Scientist: The target is a PucR C-terminal helix-turn-helix domain-containing protein from Selenomonas ruminantium, and the site is a helical surface rich in acidic residues. The binder is a nanobody, numbered sequentially along its chain.

Target: MSLGRFHHPENGITCYEDLGVLKLLSHIRIEELDDFVQETLGPLVAYDDANKTDYLRTLEIYFQENESLPKAAERMFIHANTLRNRLKKIQDVLGVDLNRADRRVRFYVACQALRIIQHP

Starting nanobody: QVQLQESGGGLVQPGGSLRLSCAASGSSISGYMNGWYRQPPGKQREWVATINRGGSTNYADSVKGRFAISRDNAKNTVYLQMNDLKPEDTAVYYCNAIRRGATSWGQGTQVTVSS

Co-folded model of the target and the binder:
Amino acid sequence: MSLGRFHHPENGITCYEDLGVLKLLSHIRIEELDDFVQETLGPLVAYDDANKTDYLRTLEIYFQENESLPKAAERMFIHANTLRNRLKKIQDVLGVDLNRADRRVRFYVACQALRIIQHP
Amino acid sequence: QVQLQESGGGLVQPGGSLRLSCAASGSSISGYMNGWYRQPPGKQREWVATINRGGSTNYADSVKGRFAISRDNAKNTVYLQMNDLKPEDTAVYYCNAIRRGATSWGQGTQVTVSS
Repeated sequence: MSLGRFHHPENGITCYEDLGVLKLLSHIRIEELDDFVQETLGPLVAYDDANKTDYLRTLEIYFQENESLPKAAERMFIHANTLRNRLKKIQDVLGVDLNRADRRVRFYVACQALRIIQHP
Repeated sequence: QVQLQESGGGLVQPGGSLRLSCAASGSSISGYMNGWYRQPPGKQREWVATINRGGSTNYADSVKGRFAISRDNAKNTVYLQMNDLKPEDTAVYYCNAIRRGATSWGQGTQVTVSS
């Protein structure tokens, strides 16, 4: 995982905050951020709203735990198989394969952009 | 604040067609992602189709090739053309508008596919 590693900055390994992603995104016009967020996460946001689920939060925790199923499941107090099923549902809703690195990076950045939009 | 109203639902035989409309008021839909969702009897609401701000479309596999979403910004209306309808397409159909992480929903229109 090249982007979003949180290994503590030992030996030059960078974490998300060391990459300055939030700082870069904060300089982008809010309409452009919204377009990107809508294209990337819109279906999941709508799904959660309609069905009263927390799959967007599930995805955020998964990224915060460096895509470790065991660590994310432990943090969420659920079984690893339950988390795997949620991630499969998230992929179905978004229409993407989160096992591809370029897709994981896109979705991580979109989660950060959403935070900026909601906390201007 | 955008308000949405669906119309065009009804009873149709298998293989038939319907065109749903989603009229928007209170705001222009051109700044929103728009979508159609459906809620089959006794099930959760599921995604059907999306049209983004730039006009690109995407579809659930179950409707791909049979359904077409479109948007007419001048009429402030989103459409769902549904062809080759099947009994499993029976549901309440909802349109939505998404902007800045917030979703506005219509009230829904019933589509029933039965012989």

Colleague: All the structures and binding outcomes here are computed, and none is measured.

Scientist: Round one makes I98→M and G101→L in the binder's CDR3. What happens?

Colleague: I98 rests on target G42 and A46, its backbone hydrogen-bonding to Q38, while G101 only grazes the target. The pair is predicted to boost binding and is kept. M98 adds packing on target Q38 and V45, and L101 covers V37, V45 and L114, probably burying a hydrophobic patch. The backbone of binder residues 99 to 101 now bonds to target Q38.

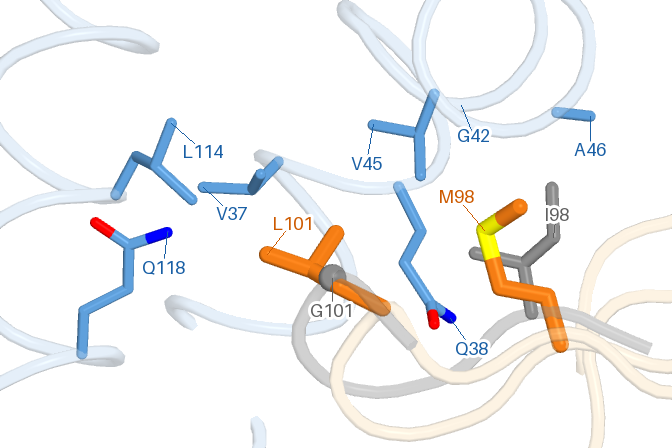
I98→M and G101→L near target V37, V45 and L114, with old side chains gray, new ones orange and target residues blue. Here and below, any dashes link polar atoms that lie close in one sampled model; the description keeps to bonds found in a majority of the models.

Scientist: What about R99→L with A102→I?

Colleague: R99 bonds to target Q38 through its backbone, and A102 has no lasting contact. The rank is essentially unchanged, so neither is kept. L99 retains the bond and I102 stays uninvolved, suggesting these side chains contribute little.

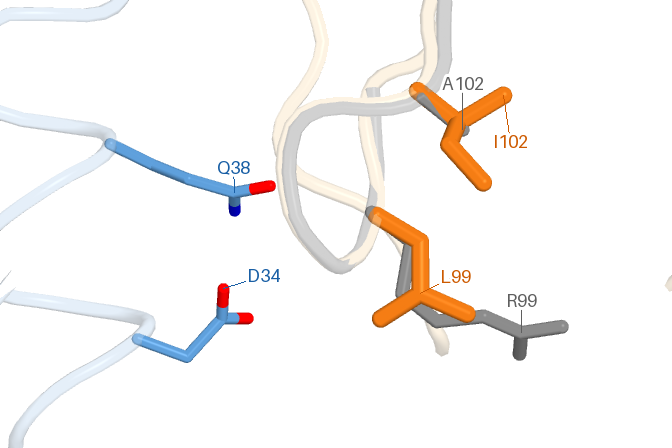
R99→L and A102→I near target D34 and Q38.

Scientist: And N96→R with M98→H?

Colleague: N96 skims target A46, while M98 lies across Q38, G42, V45 and A46. This scores far below the best design so far. No reliable pose emerges, so contacts cannot explain why.

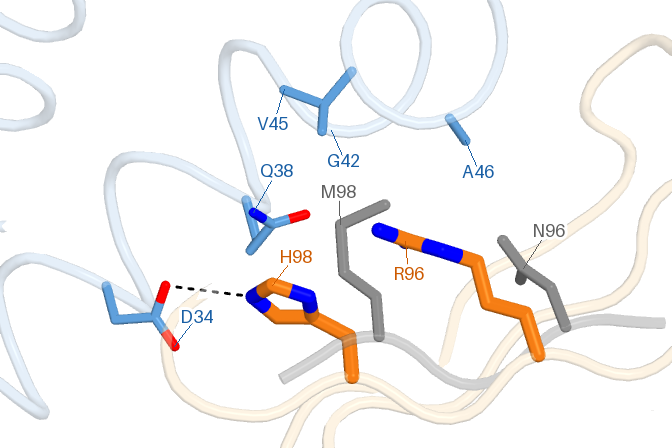
N96→R and M98→H near target G42, V45 and A46.

Scientist: How do R100→Q and L101→G fare?

Colleague: R100 has a salt bridge to target E31 and backbone bonds to D34 and Q38; L101 covers the hydrophobic patch. Computed binding goes down. Q100 keeps the D34 bond and meets target I117, but the bridge is gone, and G101 hardly reaches the patch. Either loss could matter.

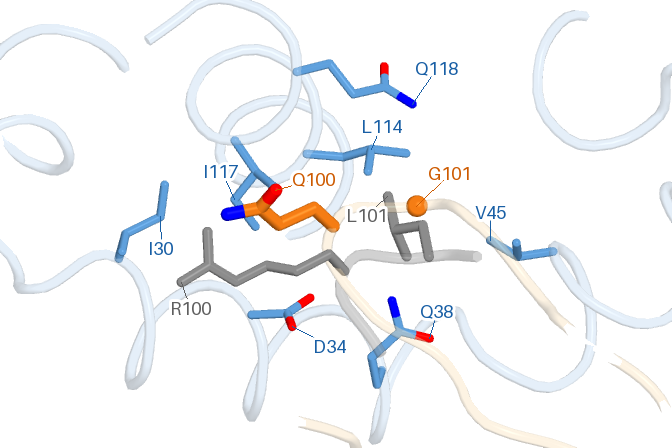
R100→Q and L101→G near target D34, V45 and L114.

Scientist: What of R53→Y, in CDR2, with L101→V?

Colleague: R53 forms a salt bridge with target D35, and L101 touches V37, V45 and L114. The variant ranks lower. Y53 hydrogen-bonds to target D34 but cannot pair charges, while V101 misses V37, perhaps because valine is shorter.

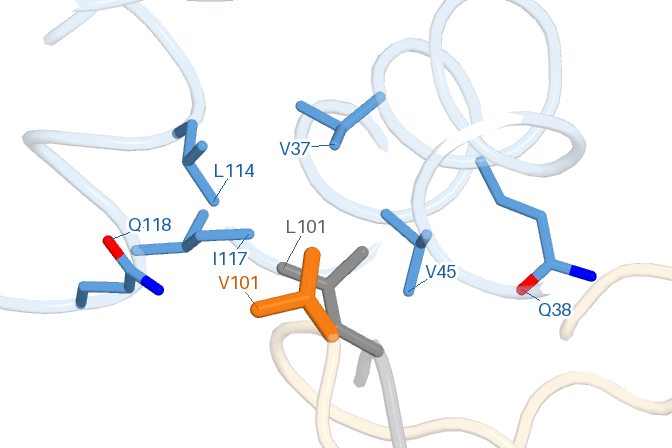
L101→V near target V37, V45 and L114.

Scientist: Suppose the mutations are R100→F and L101→R?

Colleague: R100 pairs with target E31, and L101 sits on the patch. The design is predicted to bind more weakly. F100 lies against target I30, D34 and I117, while R101 meets L114 and Q118 and leaves V37 and V45. A charged side chain probably suits that nonpolar surface poorly.

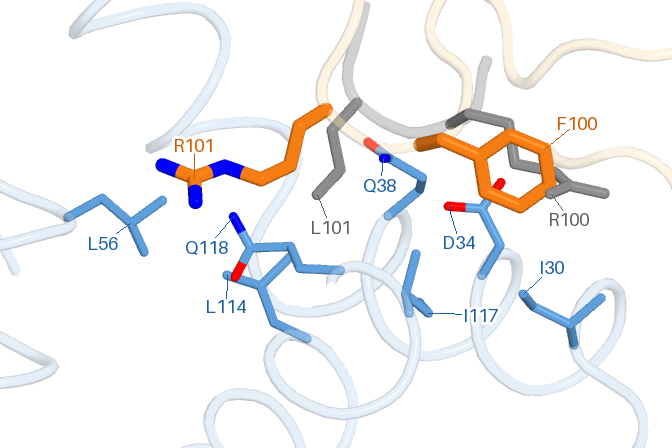
R100→F and L101→R near target I30, L114 and Q118.

Scientist: Round seven brings R99→I and L101→H. How does it compare?

Colleague: Both old residues bond to target Q38 through their backbones, and leucine also covers the patch. It scores below the best design so far. Both replacements make only glancing contact, and polar histidine seems a poor substitute for leucine.

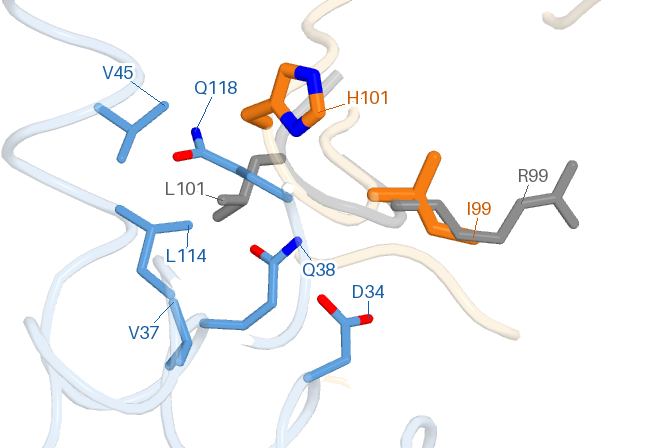
R99→I and L101→H near target Q38, V45 and Q118.

Scientist: What do N58→K and T103→N do?

Colleague: N58, in CDR2, has no stable partner, and T103, in CDR3, brushes target D49. Computed binding goes up, and both carry forward. N103 settles against D49, while K58 just reaches target E39. Closer packing or charge attraction may help, but their shares cannot be separated.

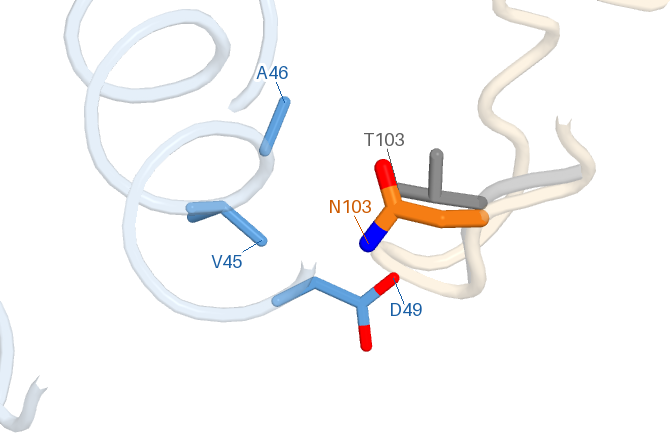
T103→N near target V45, A46 and D49.

Scientist: On that design, what about R53→L and N103→D?

Colleague: R53 bridges to target D35, and N103 rests on D49. The result ranks far lower. L53 loses the bridge, D103 puts a negative charge beside D49, and binder R100 lets go of target I30 and D34. Lost attraction and added repulsion plausibly combine.

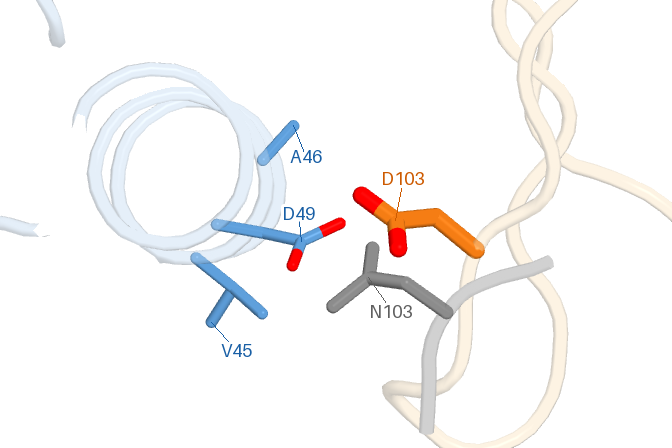
N103→D near target A46 and D49.

Scientist: And R53→W with R100→V?

Colleague: R53 pairs with target D35; R100 now lies against I30 and D34, with backbone bonds to D34 and Q38. The mutations are predicted to diminish binding greatly. There is no dependable pose to interpret, though removing two positive charges at an acidic site may contribute.

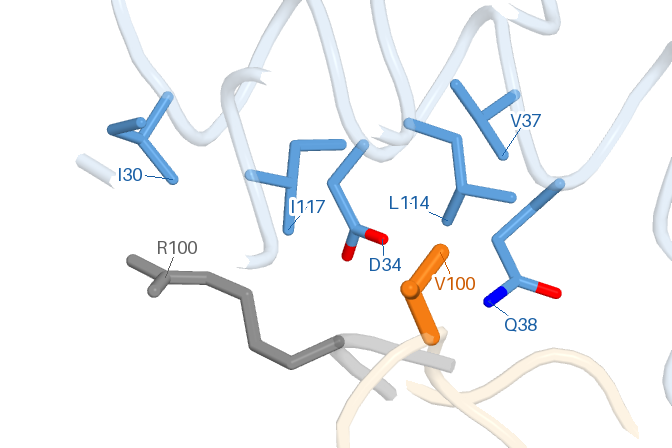
R100→V near target I30, D34 and Q38.

Scientist: What if those positions take R53→H and R100→Y?

Colleague: Starting from the same arginine contacts, computed binding drops sharply. H53 touches target D35 without a salt bridge, and Y100 meets I30, D34 and I117. Binder residues 98 to 101 lose their backbone bonds to target Q38, suggesting that the loop shifts.

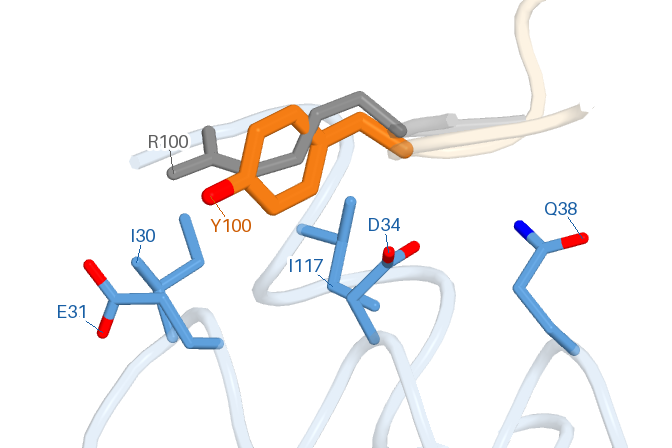
R100→Y near target I30, D34 and I117.

Scientist: How about M98→N and N103→M?

Colleague: M98 contacts target Q38, G42, V45 and A46, and N103 touches D49. This scores far below the best design so far. N98 contacts only Q38, and the loop's backbone bonds to that residue disappear. M103 reaches target V45 and A46, but apparently cannot compensate.

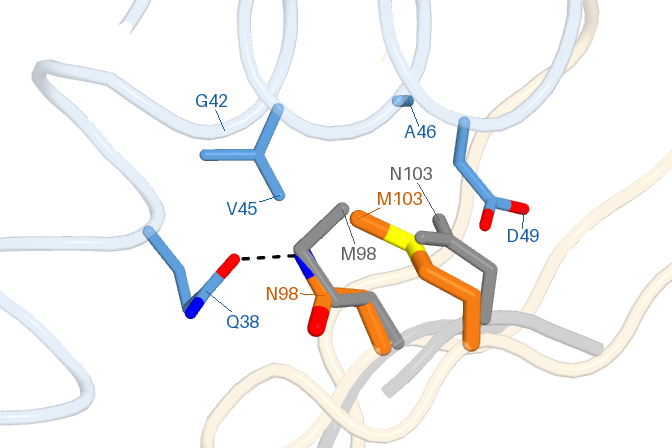
M98→N and N103→M near target Q38, V45 and D49.

Scientist: Round thirteen pairs R53→Y with R99→S. What follows?

Colleague: R53 supplies the bridge to target D35, and R99 a backbone bond to Q38. The design is predicted to bind far more weakly. Its placement is too uncertain to explain that, although two positive charges are again removed.

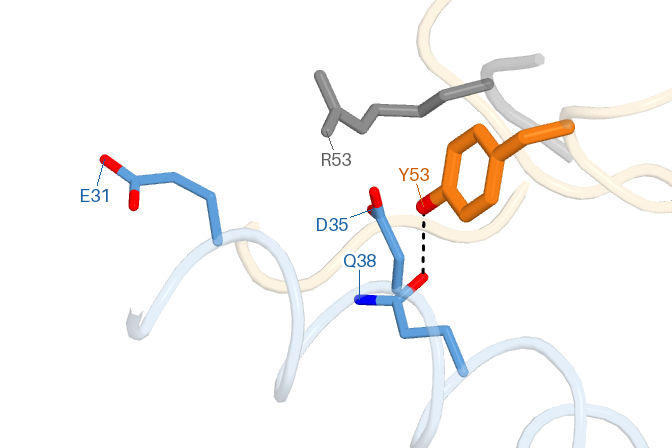
R53→Y near target E31, D35 and Q38.

Scientist: What comes of R99→Y and L101→T?

Colleague: Both old backbones bond to target Q38, and L101 packs against V37, Q38, V45 and L114. The pair ranks lower. Y99 only skirts the target, and T101 retains just V45, probably being too small and polar to cover the patch.

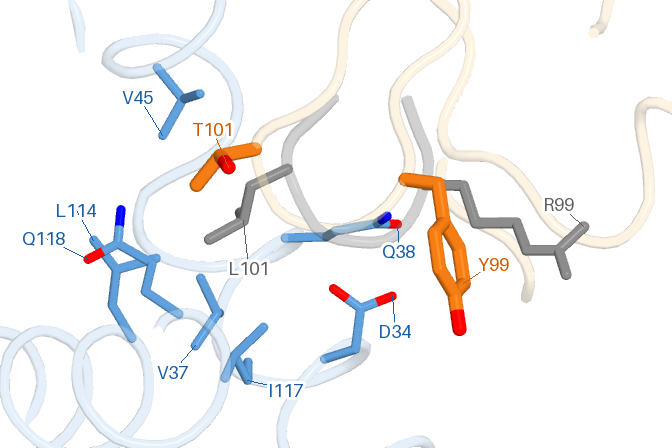
R99→Y and L101→T near target Q38, V45 and L114.

Scientist: And L101→F with N103→Y?

Colleague: L101 occupies the patch, and N103 lies on target D49. Computed binding goes down steeply. F101 contacts target L114, I117 and Q118, leaving V37 and V45, while Y103 moves onto V45. Binder M98 loses target Q38 and A46, so the rings may crowd the loop out of position.

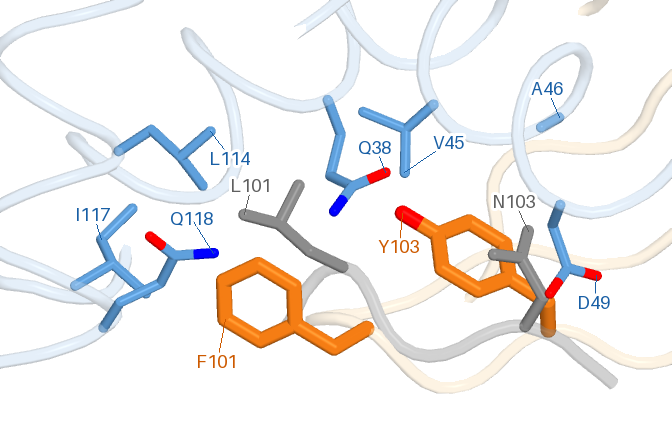
L101→F and N103→Y near target V45, D49 and L114.

Scientist: What about N52→S and G54→K, in CDR2?

Colleague: N52 scarcely reaches target E39 at this stage, and G54 has no consistent contact. The pair is predicted to bind more tightly and is kept. S52 packs against E39 and hydrogen-bonds to it, while K54 forms a salt bridge with target E32. Both plausibly complement the acidic surface, though neither is tested alone.

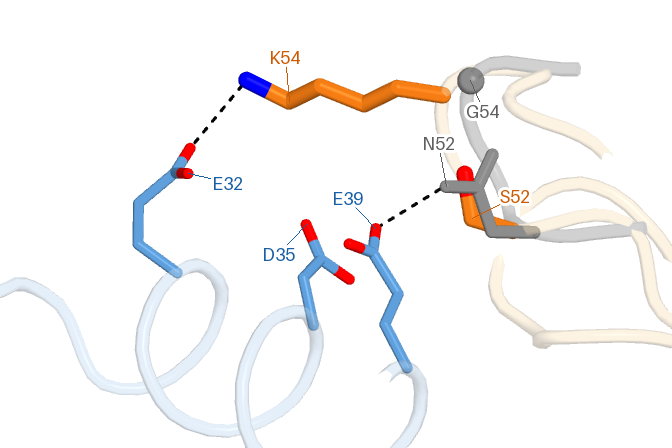
N52→S and G54→K near target E32, D35 and E39.

Scientist: Which design is best overall?

Colleague: That one, carrying N52→S, G54→K, N58→K, I98→M, G101→L and T103→N. It ranks far higher than the start, with a confidently predicted interface.

Final nanobody: QVQLQESGGGLVQPGGSLRLSCAASGSSISGYMNGWYRQPPGKQREWVATISRKGSTKYADSVKGRFAISRDNAKNTVYLQMNDLKPEDTAVYYCNAMRRLANSWGQGTQVTVSS

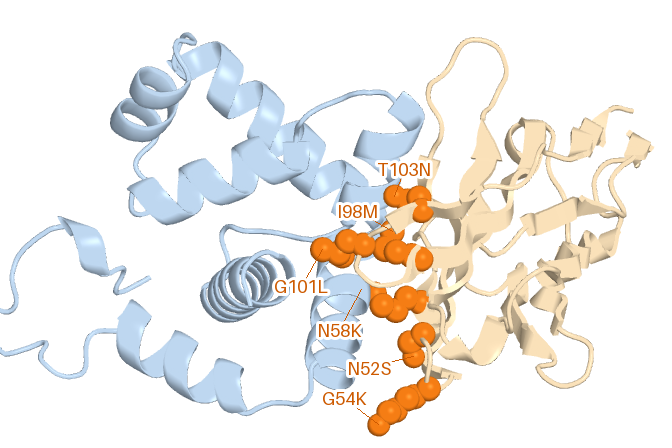
The whole final complex, with the target pale blue, the binder pale orange and side chains that differ from the start as orange spheres.

Scientist: So what does this target want from a binder?

Colleague: Mutations always come in pairs here, so preferences at single positions are inferred. The predictions favor nonpolar, nonaromatic side chains at two CDR3 positions: M98 over target G42, V45 and A46, and L101 on V37, V45 and L114. Alongside them, the loop's backbone bonds to target Q38.

In CDR2 they favor positive charges and hydrogen-bond donors: R53 for target D35, K54 for E32, and S52 and K58 for the side chain and backbone of E39. They also favor keeping binder R100 by target I30 and D34, and a modest, neutral residue such as N103 by D49. The binder's M33 and framework residues Y37, Q44, R45, W47 and W105 add contacts, but are never varied.

The changes to avoid, by these predictions, are removing the arginines at binder positions 53 and 100, making 98 polar, making 101 smaller, polar or aromatic, and placing an acid or a bulky group beside target D49.